# An antibody Fv against a putative nucleotidyltransferase from Clostridiaceae

The starting design is an antibody Fv that lies across two helical stretches of a putative nucleotidyltransferase from Clostridiaceae.

Target sequence: MQDYVLNEIKEIAIKYEVEKVVLFGSRARGDHSETSDYDIAIFEKDLSLISKTLLCSDIEEIHTLKKIDVVFVNKDLNDKVMENIKNEGVVIYEQARNQTD

Starting design: VH: QVQLQESGAEVMKPGASVKISCKATGYTIYYYEMEWVKQRPGHGLEWIGEIFLFKGRIYYNEKFKGKATFTADTSSNTAYMQLSSLTSEDSAVYYCARRFVSNAYWGQGTTLTVSS VL: DIELTQSPATLSVTPGDSVSLSCRASQSVDDNLHWYQQKSHESPRLLIKYASYRESGIPSRFSGSGSGTDFTLSINSVETEDFGMYFCQQAENGLFTFGGGTKLEIK

Residues are numbered sequentially along each chain. The light chain covers the target's N-terminal end, from M1 to E11. The heavy chain surrounds target K15 and extends to the second stretch, meeting hydrophobic I50 and L54 and acidic D58 and E61. All structures and changes in binding described here come from computation rather than measurement. Each round makes substitutions in the best design so far and is judged against it.

## CDR-H3 and the neighbouring loops

Round 1 combines heavy-chain F100->H + light-chain D31->M. The phenylalanine rests against target D58, E61 and I62, and the aspartate hydrogen-bonds to the backbone of target M1. Predicted binding worsens. Histidine forms a hydrogen bond to target E61 but gives up the packing, while methionine finds no lasting partner. Either loss could be responsible, and the starting design is kept.

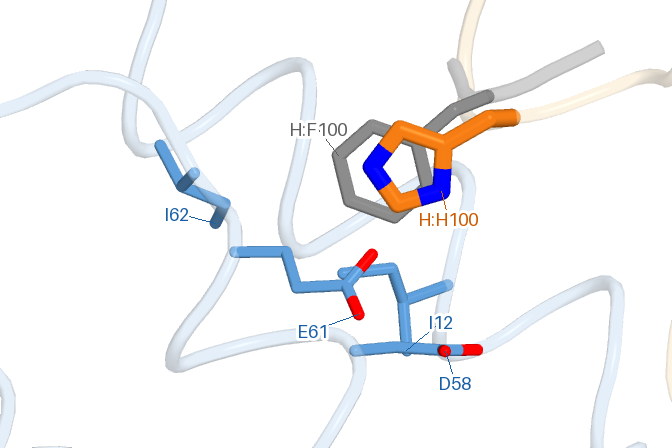
Heavy-chain F100->H near target D58, E61 and I62, with the old side chain gray, the new one orange and target residues blue. Each close-up shows one of several predicted models, with close polar atoms joined by dashes; the discussion ignores those that don't recur across predictions.

Round 2 makes heavy-chain F54->Y + V101->A + light-chain A51->I. Heavy-chain F54 lies on target L54, V101 lies on target E8 and I12, and light-chain A51 has no regular contact. The variant is predicted to underperform the starting design and is set aside. Tyrosine adds packing on target I50 and hydrogen bonds to S51, alanine loses target I12, and isoleucine only grazes target Q2. With contacts also gained and lost elsewhere, no single cause is evident.

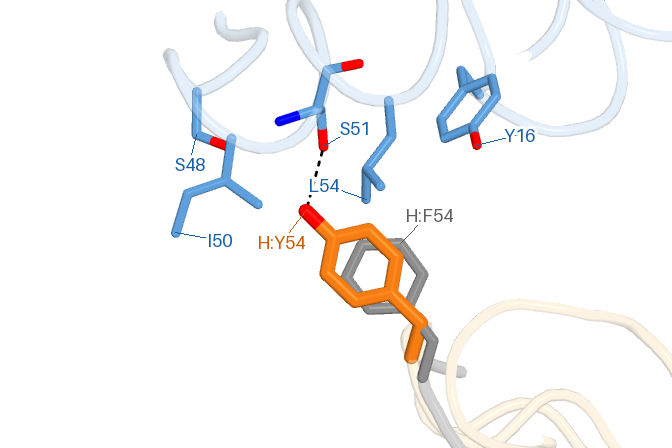
Heavy-chain F54->Y near target I50, S51 and L54.

Round 3 pairs heavy-chain Y105->R + light-chain E55->N. The tyrosine hydrogen-bonds to target E61, and the glutamate just brushes target H63. The computed outlook for binding is strongly negative, and no reliable complex emerges. Arginine might seem a natural partner for a glutamate, but charge alone evidently cannot secure this pair of substitutions.

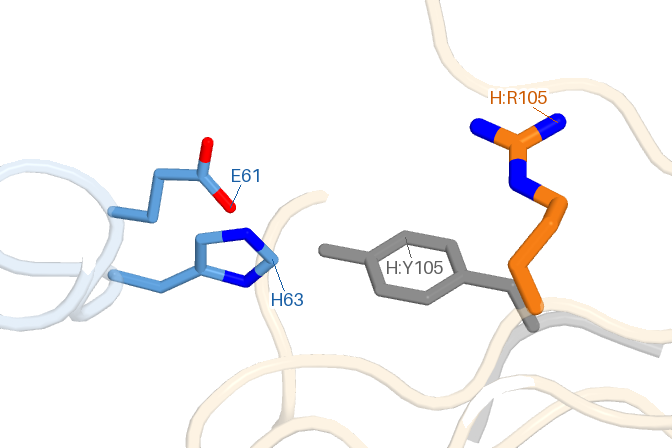
Heavy-chain Y105->R near target E61 and H63.

Round 4 introduces heavy-chain V101->Y + Y105->N + light-chain D31->M, at positions that touch target E8 and I12, E61, and M1, respectively. This variant is expected to bind far worse, and its placement is uncertain. Like the previous variant it lacks heavy-chain Y105, which may mean that the ring supports CDR-H3, although neither round isolates that position.

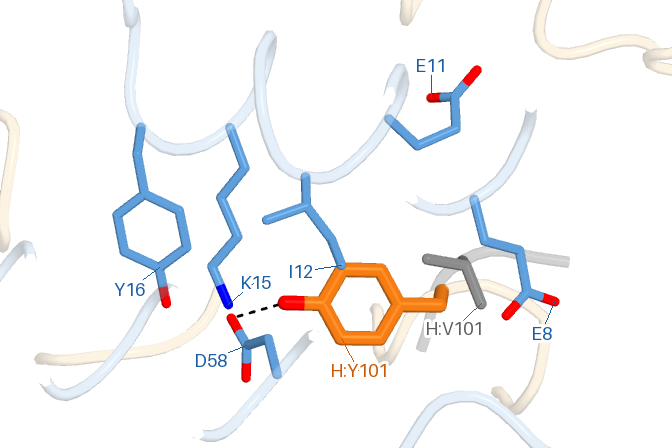
Heavy-chain V101->Y near target E8, E11, I12 and K15.

## The aromatic contacts and the acidic patch

Round 5 tests heavy-chain Y32->R + S102->K. The tyrosine both packs against and hydrogen-bonds to target D58, and the serine hydrogen-bonds to target E8. The likely effect, as modelled, is much weaker binding. No dependable pose is found, even though both new side chains are positive and replace partners of acidic residues. Losing the shape of the ring may cost more than the charges return.

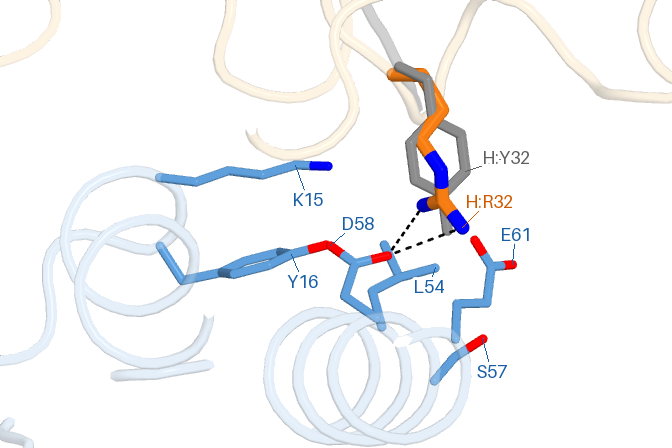
Heavy-chain Y32->R near target L54, D58 and E61.

Round 6 makes heavy-chain F52->Y + R98->Y + light-chain Y53->V. Heavy-chain F52 leans on target K15, and R98 forms a salt bridge with target E61. Light-chain Y53 packs on target Q2 and Y4 and hydrogen-bonds to the backbone of Q2 and D3. Predicted affinity is far lower than that of the best design so far, and the complex cannot be placed with confidence. Three separate contact sites change at once, so the cause remains open.

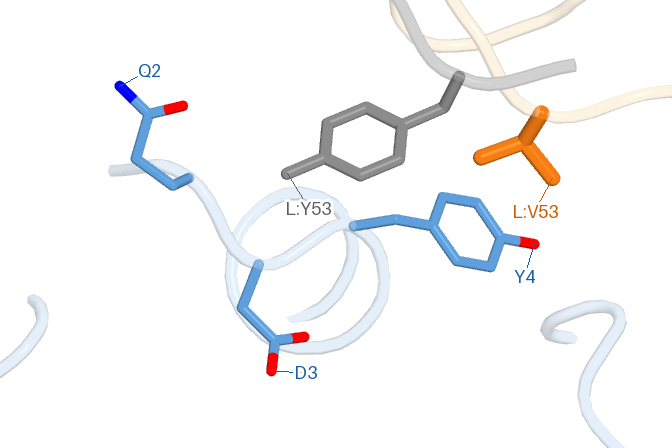
Light-chain Y53->V near target Q2, D3 and Y4.

Round 7 combines heavy-chain F52->Y + F100->L, replacing the ring on target K15 and the ring on target D58, E61 and I62. Modelled binding worsens sharply, with no trustworthy pose. Both substitutions are chemically mild, which suggests that at least one site is particular about shape: the added hydroxyl may be hard to accommodate, or leucine may lack the necessary flat face.

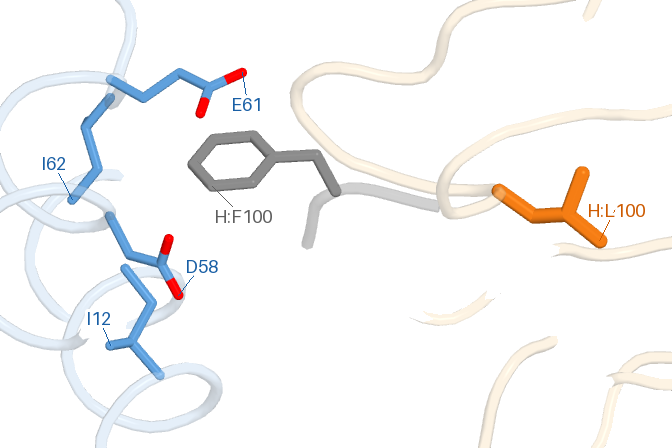
Heavy-chain F100->L, laid onto the earlier design's pose, near target D58, E61 and I62.

Round 8 introduces heavy-chain Y32->N + F52->D + light-chain Y50->L. The heavy-chain rings contact target D58 and K15, while light-chain Y50 spreads across target Y4, N7, E8 and E11 and hydrogen-bonds to E11. The variant is predicted to fall far short of the best design so far, and its binding mode is unresolved. Removing three rings probably sacrifices too much surface for an aspartate near target K15 to compensate.

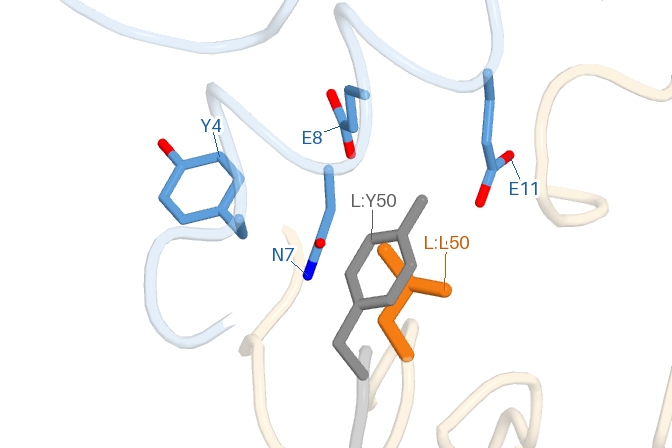
Light-chain Y50->L, laid onto the earlier design's pose, near target Y4, N7, E8 and E11.

Round 9 makes heavy-chain Y32->K + R98->K + Y105->K. The original residues all engage the target's acidic patch, the first at D58 and the other two at E61. The predicted outlook is strongly negative, and no credible pose results. Flexible lysines may repel one another here and poorly replace the flat groups of tyrosine and arginine. The starting design remains the best design so far.

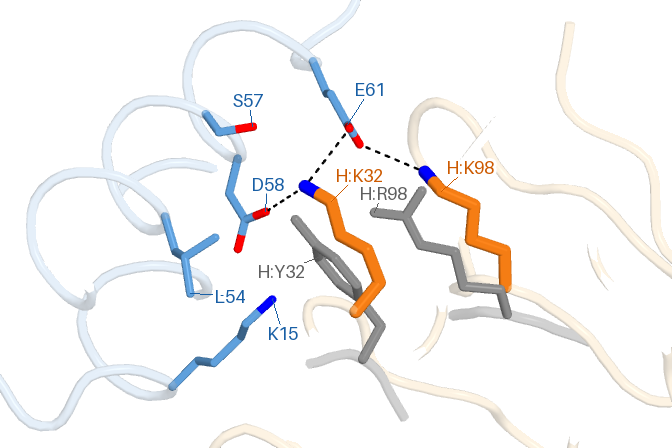
Heavy-chain Y32->K + R98->K near target S57, D58 and E61.

## The surroundings of target K15

Round 10 pairs heavy-chain V101->Y + S102->K. The valine packs on target E8 and I12, and the serine hydrogen-bonds to target E8. This variant is expected to bind about as well as the starting design, which is retained. The pose shifts: tyrosine lies against target E11 and K15 and hydrogen-bonds to K15, while lysine forms salt bridges with target D58 and E61. Heavy-chain E33 and R98 lose their salt bridges, so gains and losses plausibly cancel. Both substitutions, seen separately in rounds 4 and 5, can therefore be accommodated, at least together.

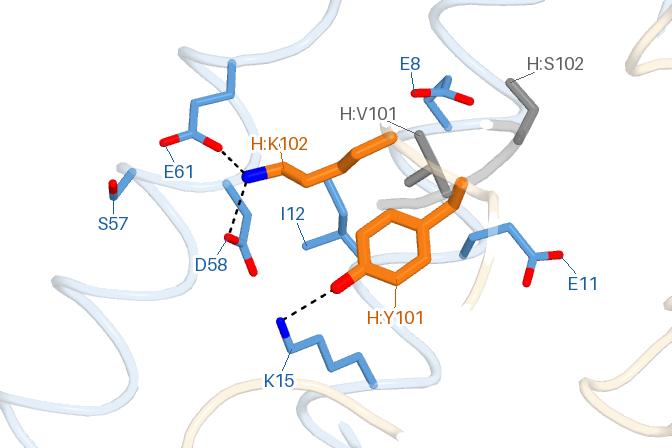
Heavy-chain V101->Y + S102->K near target E8, E11, K15, D58 and E61.

Round 11 tests heavy-chain Y31->W + Y32->F. The first tyrosine packs on target I50 and L54 and hydrogen-bonds through its backbone to K15, and the second packs against and hydrogen-bonds to target D58. The computed effect is much weaker binding, without a reliable pose. Aromatic character alone is apparently insufficient: tryptophan may be too large, or the hydroxyl at heavy-chain position 32 may be needed.

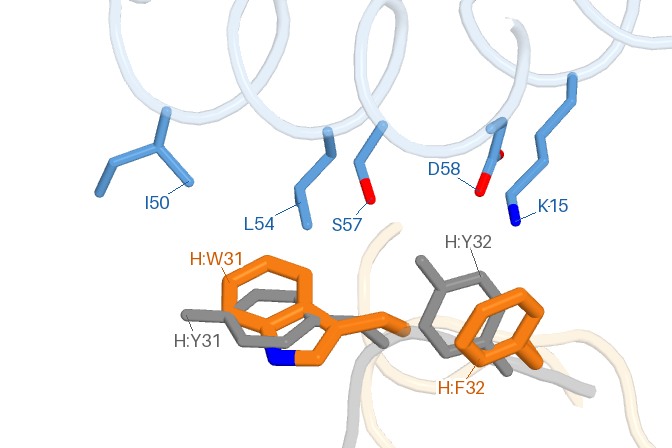
Heavy-chain Y31->W + Y32->F near target K15, I50, L54 and D58.

Round 12 combines heavy-chain E33->V + light-chain D31->P. The glutamate forms a salt bridge with target K15, and the aspartate bonds to the backbone of target M1. Affinity is predicted to be far lower, and the placement is again uncertain. Neither new side chain can form those bonds, and proline may also distort CDR-L1.

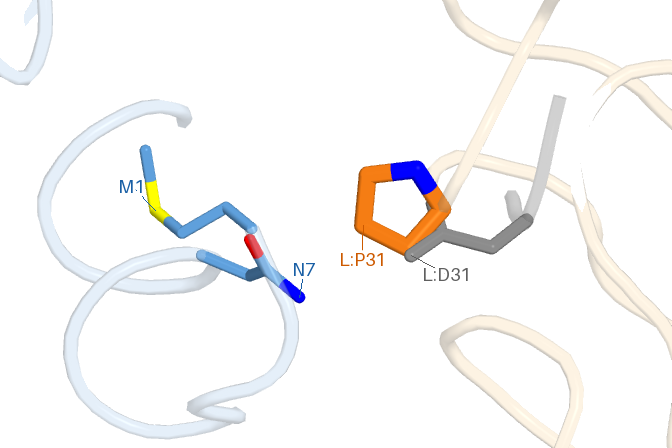
Light-chain D31->P near target M1 and N7.

## CDR-H2 and the target's N-terminal helix

Round 13 makes heavy-chain F54->Y + K55->L + light-chain A51->I. The phenylalanine rests on target L54, the lysine forms a salt bridge with target E17, and the alanine has no consistent partner. Predicted binding improves, and this becomes the best design so far.

Tyrosine packs on target I50, S51 and L54 and hydrogen-bonds to both the side chain and backbone of S51, suiting a hydrophobic patch with a polar edge. Leucine lies against target E17, and isoleucine stays clear of the target. Heavy-chain R57 takes over the E17 salt bridge, and R99 gains one with target E11. Meanwhile, heavy-chain E33 loses its salt bridge to target K15, and R98 and Y105 lose their bonds to target E61. Round 2 shared the tyrosine and isoleucine, so the different outcome presumably reflects adding heavy-chain L55, keeping V101, or both.

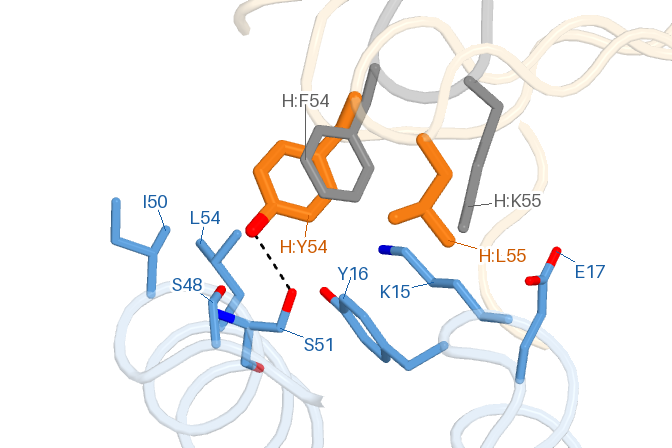
Heavy-chain F54->Y + K55->L near target E17, I50, S51 and L54.

Round 14 introduces heavy-chain R57->K + R99->Y + light-chain D31->H. Heavy-chain R57 pairs with target E17 and bonds to the backbone of K15, R99 pairs with target E11, and light-chain D31 now hydrogen-bonds to target N7. The variant is predicted to underperform the round 13 design by a wide margin and yields no dependable pose. Disturbing both arginine salt bridges is a plausible cause, though the histidine may contribute.

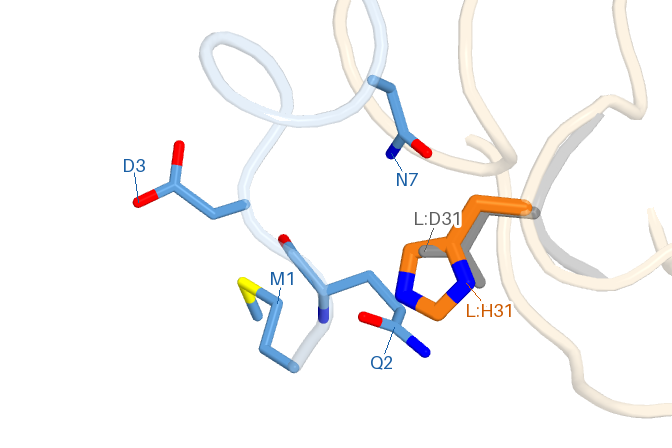
Light-chain D31->H, laid onto the earlier design's pose, near target M1, Q2 and N7.

Round 15 pairs heavy-chain E33->D + light-chain G94->P. The glutamate now only packs against target K15, and the glycine has a marginal contact with target I14. The computed outlook is neutral, so the round 13 design stays. The shorter aspartate scarcely reaches K15, and proline makes no regular contact, suggesting that neither original contact contributes much.

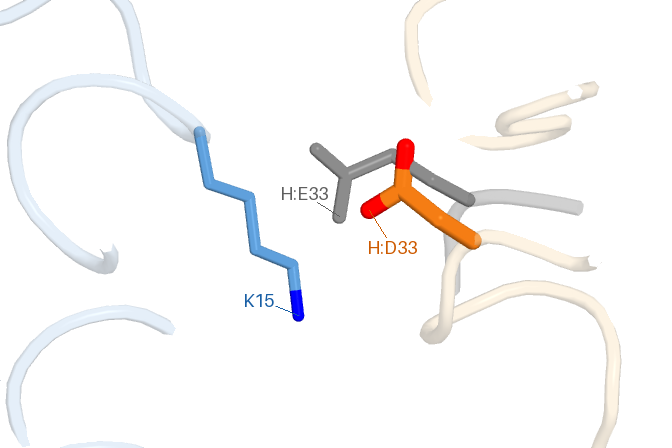
Heavy-chain E33->D near target K15.

Round 16 makes heavy-chain E33->Y + V101->A. The glutamate lies against target K15, and the valine against target E8 and E11. This variant is expected to bind better and is carried forward. Tyrosine packs on K15, where a ring can cover the lysine's hydrocarbon stem and perhaps attract its charge. Alanine keeps only the E11 contact. Light-chain Y50 regains target Y4, while heavy-chain R57 loses its bond to the K15 backbone. Neither substitution is isolated, and the alanine's presence in round 2 suggests that its value depends on context.

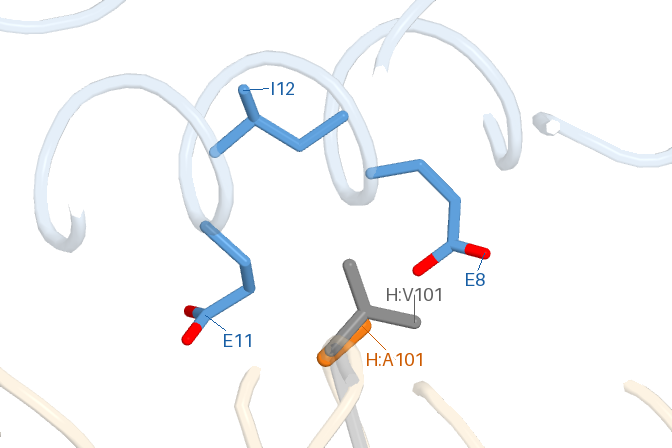
Heavy-chain V101->A near target E8, E11 and I12.

## The interface as a whole

The best design overall is that of round 16, carrying heavy-chain E33->Y + F54->Y + K55->L + V101->A + light-chain A51->I. It is predicted to bind far better than the starting design, although its modelled interface is only moderately certain.

Final design: VH: QVQLQESGAEVMKPGASVKISCKATGYTIYYYYMEWVKQRPGHGLEWIGEIFLYLGRIYYNEKFKGKATFTADTSSNTAYMQLSSLTSEDSAVYYCARRFASNAYWGQGTTLTVSS VL: DIELTQSPATLSVTPGDSVSLSCRASQSVDDNLHWYQQKSHESPRLLIKYISYRESGIPSRFSGSGSGTDFTLSINSVETEDFGMYFCQQAENGLFTFGGGTKLEIK

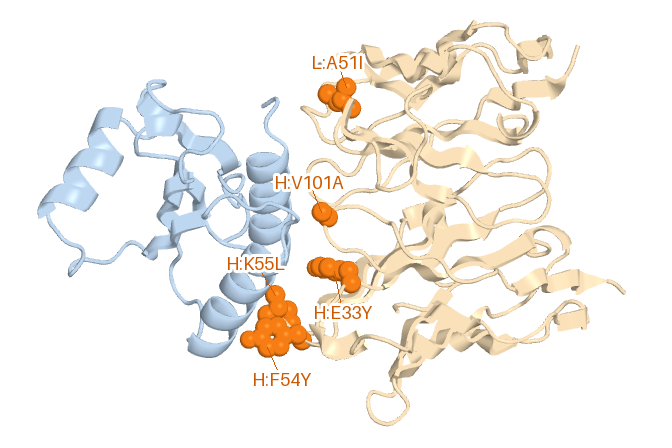
The final complex, with the target pale blue, the binder pale orange and the side chains that differ from the start as orange spheres.

The predictions favor a binder built around aromatic contacts. Heavy-chain Y33 and F52 pack on target K15, Y31 and Y54 cover target L54, and the Y54 hydroxyl reaches target S51. At the acidic patch, heavy-chain F100 rests on target D58, while Y32 now hydrogen-bonds to target E61. Light-chain Y50 spans the target's N-terminal helix, with Y53 joining it on target Y4.

Around these rings, the predictions favor individually matched polar partners: heavy-chain R57 and R99 for target E17 and E11, light-chain D30 and E92 for target K10, light-chain D31 for the target's N-terminus and N7, and light-chain N32 for target E11. Heavy-chain position 101 can be small, and position 55 can be hydrophobic.

They disfavor trading rings for positive charges near target D58 and E61. Every variant replacing heavy-chain Y32, F52, F100 or Y105, or light-chain D31, is also predicted to bind worse, so these residues are best retained, with the caution that none was changed alone.